Client: The target is an RNA methyltransferase from Chloroflexota, possibly just one domain of it: MPYTPITSTQNNKVKLAVKLRGKRGRDQESRFLVDYHRDMERALHHGYQLDFALYCEALASEDDNVLVTALPNHRVYEVPESVMQKAAYRQNPGGILGVMHQKAVPHIQQMTAHDKPLLGLVNLQKPGNIGALLRTADATGFTTLLIDTTLDLYNPNIIRSSTGTCFLDTIYHATTQEAIDFFRQNAYRVISAHLDGTTSLFDTILTGRSAIILGTEDIGLDAIWVSHCDTLVKIPMIGHIADSLNVSVSGAVFMYEALRQRLATT

The starting minibinder is: DDDDDLTPAEKRLLKQIKAAVVRLFLKKYANGPNAAEARQIGERMLEYLNNDDDDDDEFMSEDLFESWRKLRSLV

Consultant: All the structures and binding effects we discuss are predicted by computation, not measured in a laboratory.

Client: What does Glu10→Asp do in the binder's first helix?

Consultant: It is predicted to be deleterious. Glu10 hydrogen-bonds to the backbone of target Asn246 and rests against target Val249, whereas the mutant cannot be placed on the target with confidence. Asp keeps the charge but is one carbon shorter, so reach probably matters here.

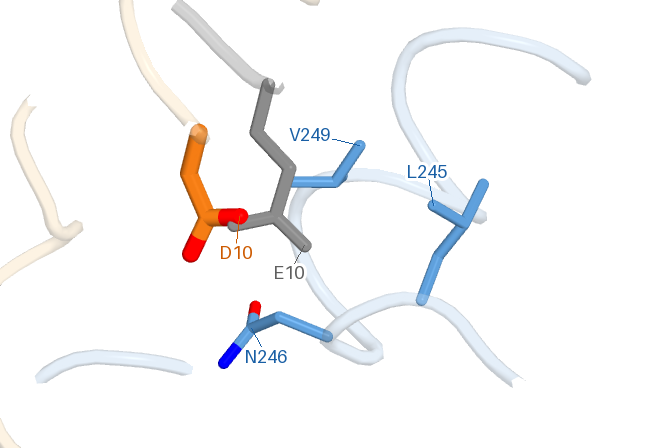
Glu10→Asp near target Leu245, Asn246 and Val249, with the old side chain gray, the new one orange and target residues blue. Each close-up shows one of several predicted models, with close polar atoms joined by dashes; the text goes by what most predictions agree on, which may be fewer bonds.

Client: And Arg69→Lys, in the third helix?

Consultant: That is predicted to be neutral, so Arg stays. Neither side chain holds a stable contact in this comparison, and the positive charge is preserved. Elsewhere, binder Glu10 and Leu13 pick up target Leu245 and Val253, while binder Phe65 loses target Thr165.

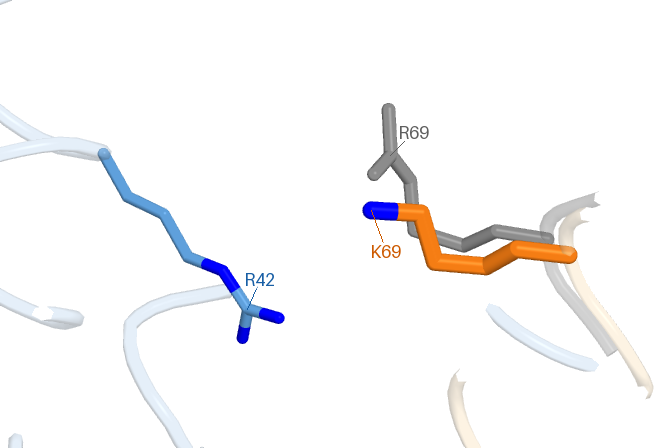
Arg69→Lys with target Arg42.

Client: How does Leu64→Ile fare in the same helix?

Consultant: The mutant scores above the parent sequence and replaces it. Neither residue engages the target, so the effect is presumably indirect, perhaps through how the helices fit together. Binder Leu13, Tyr29 and Phe65 now meet target Val253, Leu263 and Arg135, respectively. Phe65 leaves target Arg42 and Thr165, and binder Trp68 leaves target Leu259.

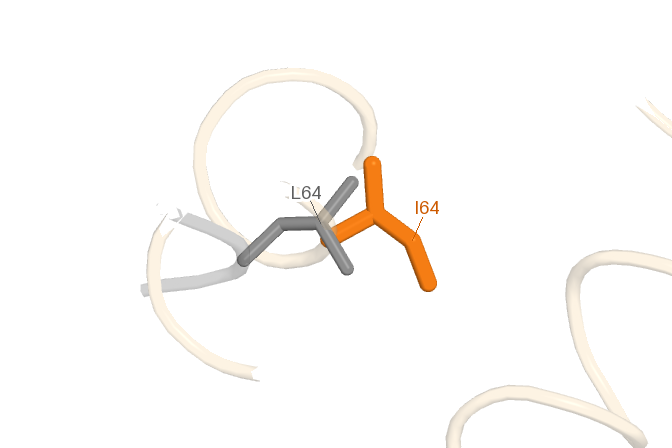
Leu64→Ile, with no target residue near enough to draw.

Client: What about Ala9→Leu, early in the first helix?

Consultant: It is expected to help, and it joins Ile64 in the parent sequence. Ala9 sits against target Ile241, yet the larger Leu only grazes that residue, so this contact does not explain the gain.

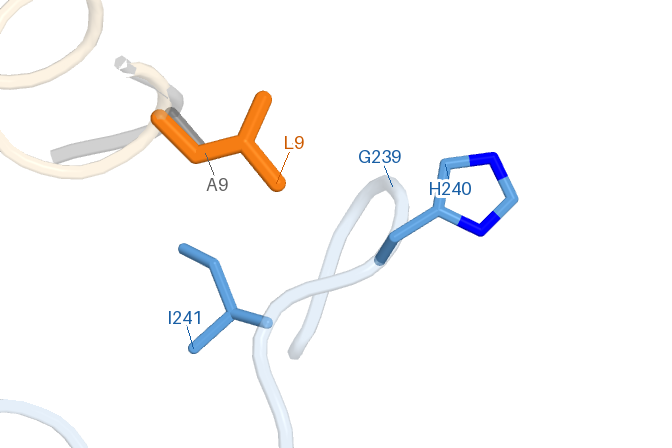
Ala9→Leu beside target Gly239, His240 and Ile241.

Client: What happens with Trp68→Ile, in the third helix?

Consultant: This mutant scores below the parent sequence. Trp68 lies against target Ala139 and hydrogen-bonds to its backbone. Ile still touches Ala139 and reaches target Tyr256, but it has no ring NH to donate. Losing that bond and the broad ring probably outweighs the additions elsewhere, such as binder Phe65 meeting target Thr136.

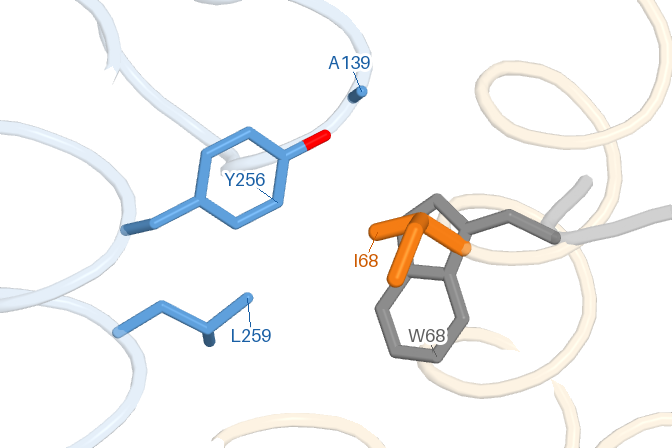
Trp68→Ile among target Ala139, Tyr256 and Leu259.

Client: And Leu14→Met, back in the first helix?

Consultant: It is predicted to be strongly deleterious. Leu14 nestles against target Val249, but with Met no reliable binding arrangement emerges. Both are hydrophobic, which suggests that the spot depends on the branched shape of Leu as well as its nonpolar character.

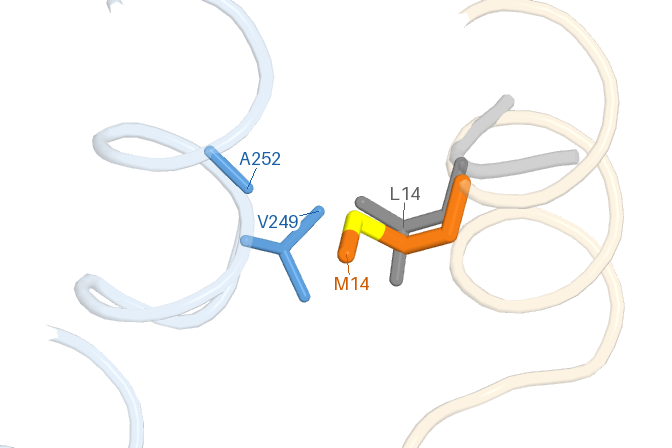
Leu14→Met with target Val249 and Ala252.

Client: Further along that helix, what does Val21→Asp do?

Consultant: The mutant scores far below the parent sequence. Val21 fits against target Tyr256, Leu259 and Arg260, and with Asp the position of the whole binder becomes uncertain. Burying a carboxylate in this largely nonpolar patch is likely to be costly, even with an arginine nearby.

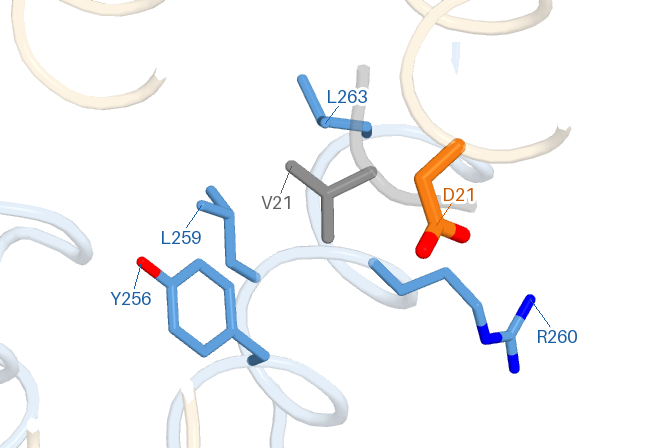
Val21→Asp laid onto the parent sequence's pose, with target Tyr256, Leu259, Arg260 and Leu263.

Client: What about Arg69→Gln?

Consultant: That mutation is expected to hurt. In the current parent sequence, Arg69 forms a salt bridge with target Asp138, although it also lies near the like-charged target Arg42. Gln offers Asp138 only a hydrogen bond, and new contacts from binder Trp68 and Arg72 do not make up the difference. Since Lys was tolerated in the earlier background, positive charge seems to be the useful feature.

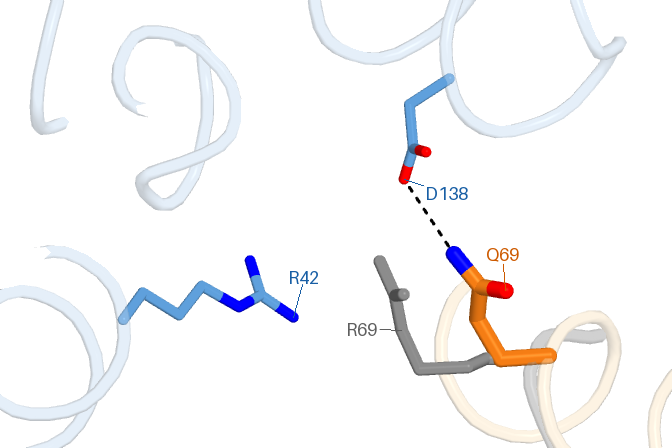
Arg69→Gln with target Arg42 and Asp138.

Client: How does Leu24→Glu fare, in the first helix?

Consultant: It is predicted to be beneficial and is carried forward with Leu9 and Ile64. Glu keeps the contacts Leu makes with target Arg260 and Leu263 and adds target Ala264, while binder Trp68 regains target Leu259. Its carbon stem can supply packing, and its negative charge may suit the neighboring Arg260, though no salt bridge appears in this model.

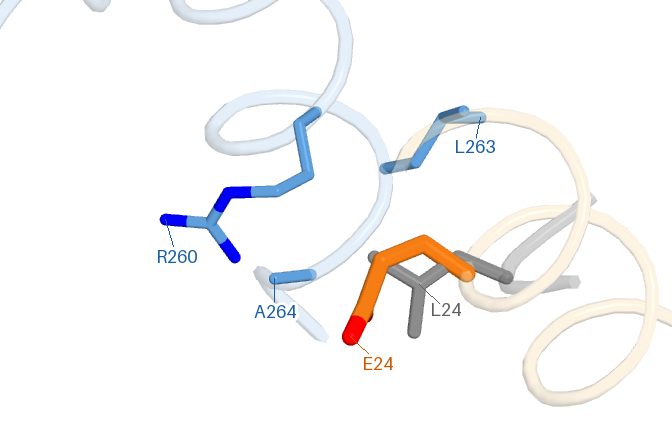
Leu24→Glu against target Arg260, Leu263 and Ala264.

Client: And Lys18→Val, on that helix too?

Consultant: It scores about level with the parent sequence, so Lys remains. Both residues lean on target Tyr256, suggesting that the contact needs some hydrocarbon surface more than a charge. A salt bridge appears between binder Glu62 and target Arg135, without a net benefit.

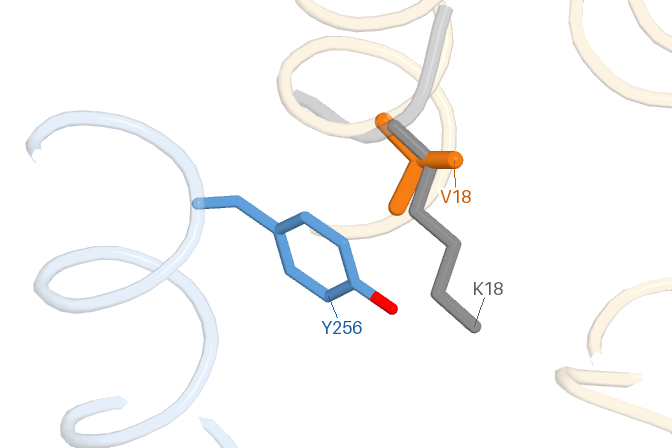
Lys18→Val beside target Tyr256.

Client: What does Glu66→Asp do in the third helix?

Consultant: The mutation is predicted to be neutral and is not kept. Glu66 pairs with target Arg42 in the starting design, but has no consistent partner in the current parent sequence. Asp only brushes target Arg38, so shortening the side chain apparently changes little.

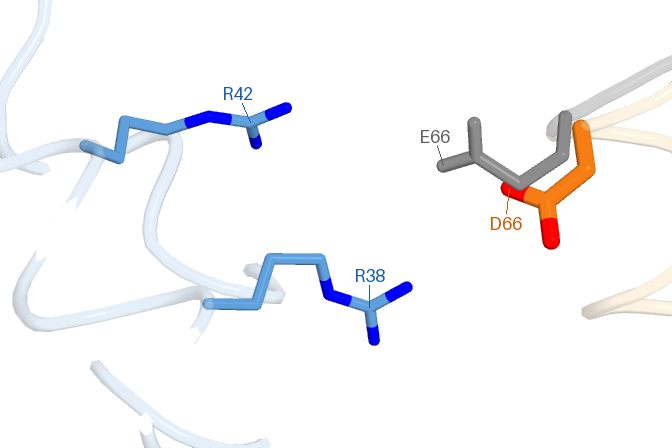
Glu66→Asp near target Arg38 and Arg42.

Client: What about Val75→Leu, at the binder's C-terminus?

Consultant: It is expected to hurt. Neither version of this loop residue makes lasting contact with the target, so the contacts leave the result unexplained.

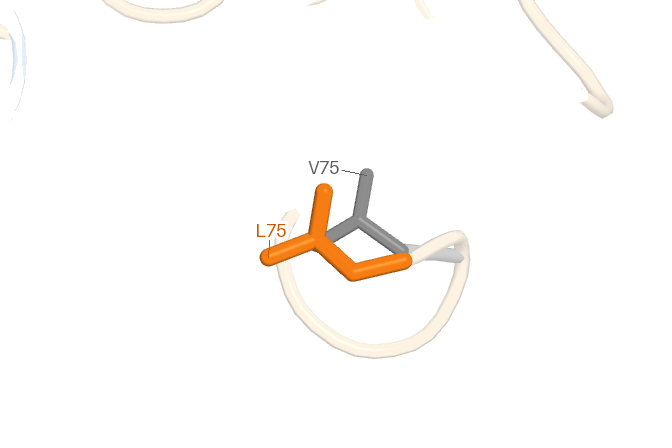
Val75→Leu, with no target residue within drawing range.

Client: And Ser61→Trp, in the third helix?

Consultant: It is expected neither to help nor to hurt, and Ser stays. Like Ser, the much larger Trp finds no regular partner on the target, so the added bulk seems to go unused.

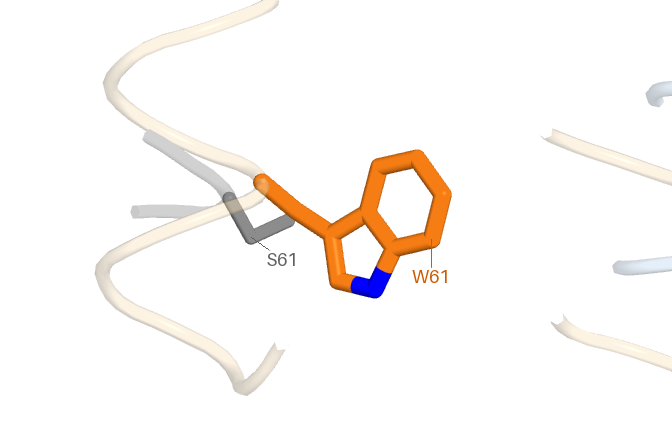
Ser61→Trp, with no target residue close enough to show.

Client: How does Leu14→His fare?

Consultant: It scores far below the parent sequence. His touches target Ala252 instead of Val249. The changes extend to the third helix, where binder Trp68 and Arg72 lose their packing against target Ala139, and Arg72 loses its hydrogen bond to the backbone of target Asp138. Taken with Met, this suggests that the shape of Leu helps seat the entire binder.

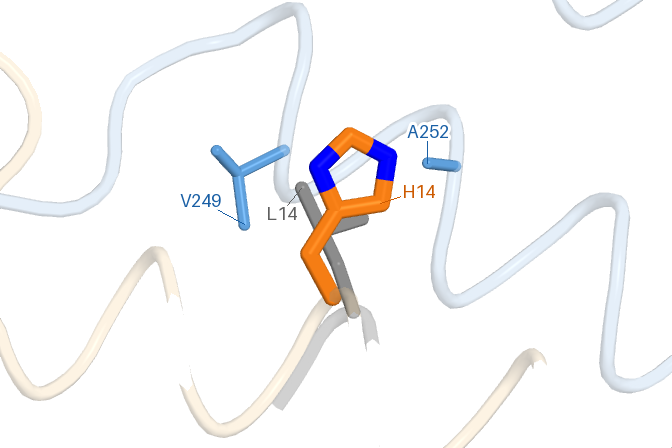
Leu14→His with target Val249 and Ala252.

Client: What happens with Arg72→Met, in the third helix?

Consultant: It is predicted to be deleterious. Arg72 donates a hydrogen bond to the backbone of target Asp138 and lies against target Ala139. Met cannot donate that bond and makes no persistent contact, which probably accounts for the loss. Binder Glu24 gains a salt bridge with target Arg260, and binder Trp68 meets target Tyr256, but these do not compensate.

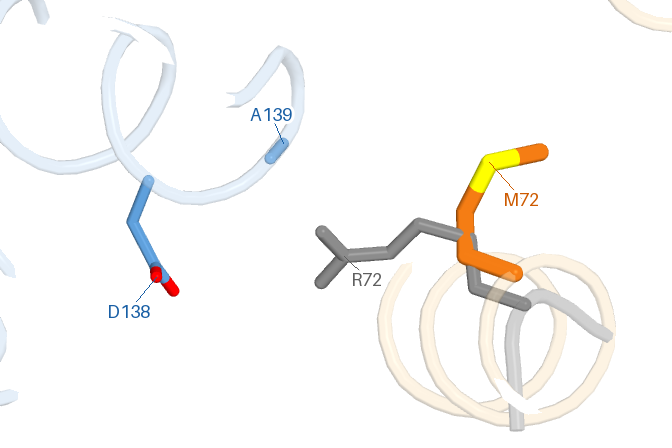
Arg72→Met beside target Asp138 and Ala139.

Client: Which sequence comes out best overall?

Consultant: The one carrying Ala9→Leu/Leu24→Glu/Leu64→Ile scores far above the starting design, with a confidently predicted interface: DDDDDLTPLEKRLLKQIKAAVVREFLKKYANGPNAAEARQIGERMLEYLNNDDDDDDEFMSEDIFESWRKLRSLV

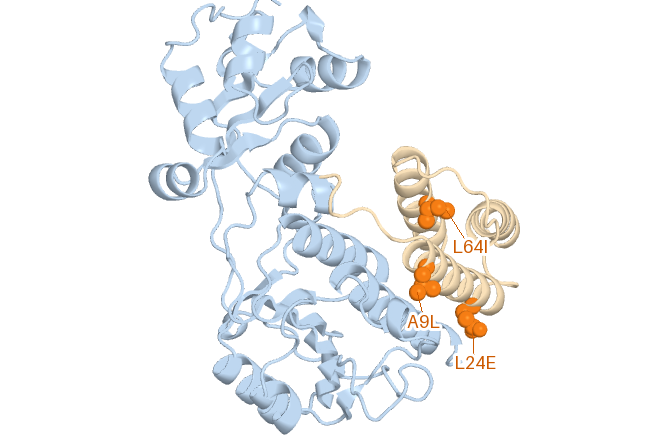
The whole final complex, with the target pale blue, the binder pale orange and side chains that differ from the start shown as orange spheres.

Client: So what does this target want from a binder?

Consultant: The predictions favor a first helix that lays nonpolar side chains along the target helix running from Val249 to Ala264. Binder Leu14 against Val249, and binder Val21 against Tyr256, Leu259 and Arg260, look especially sensitive. Binder Leu6, Leu13, Ile17, Phe25 and Lys28 extend that surface, though no mutant tests them. Binder Leu9 is favored over Ala and touches target Met237 in the final model. Glu suits binder position 10, where it reaches the backbone of target Asn246, and position 24, beside target Arg260. Position 18 accepts either Lys or Val.

On the third helix, the predictions favor hydrogen-bond donors facing the target backbone: Trp68 for Ala139 and Arg72 for Asp138. They also favor a positive residue at binder position 69, near Asp138, and Ile at 64, which seems to act indirectly. The untested binder residues Glu62 and Phe65 add a salt bridge to target Arg38 and packing against target Arg135 and Ala139, respectively.

The predictions argue against shortening Glu10, replacing Leu14 with Met or His, putting Asp at 21, removing the charge at 69, or trading the donors at 68 and 72 for purely hydrophobic side chains. Leu at 75 is also disfavored, for reasons the contacts do not reveal.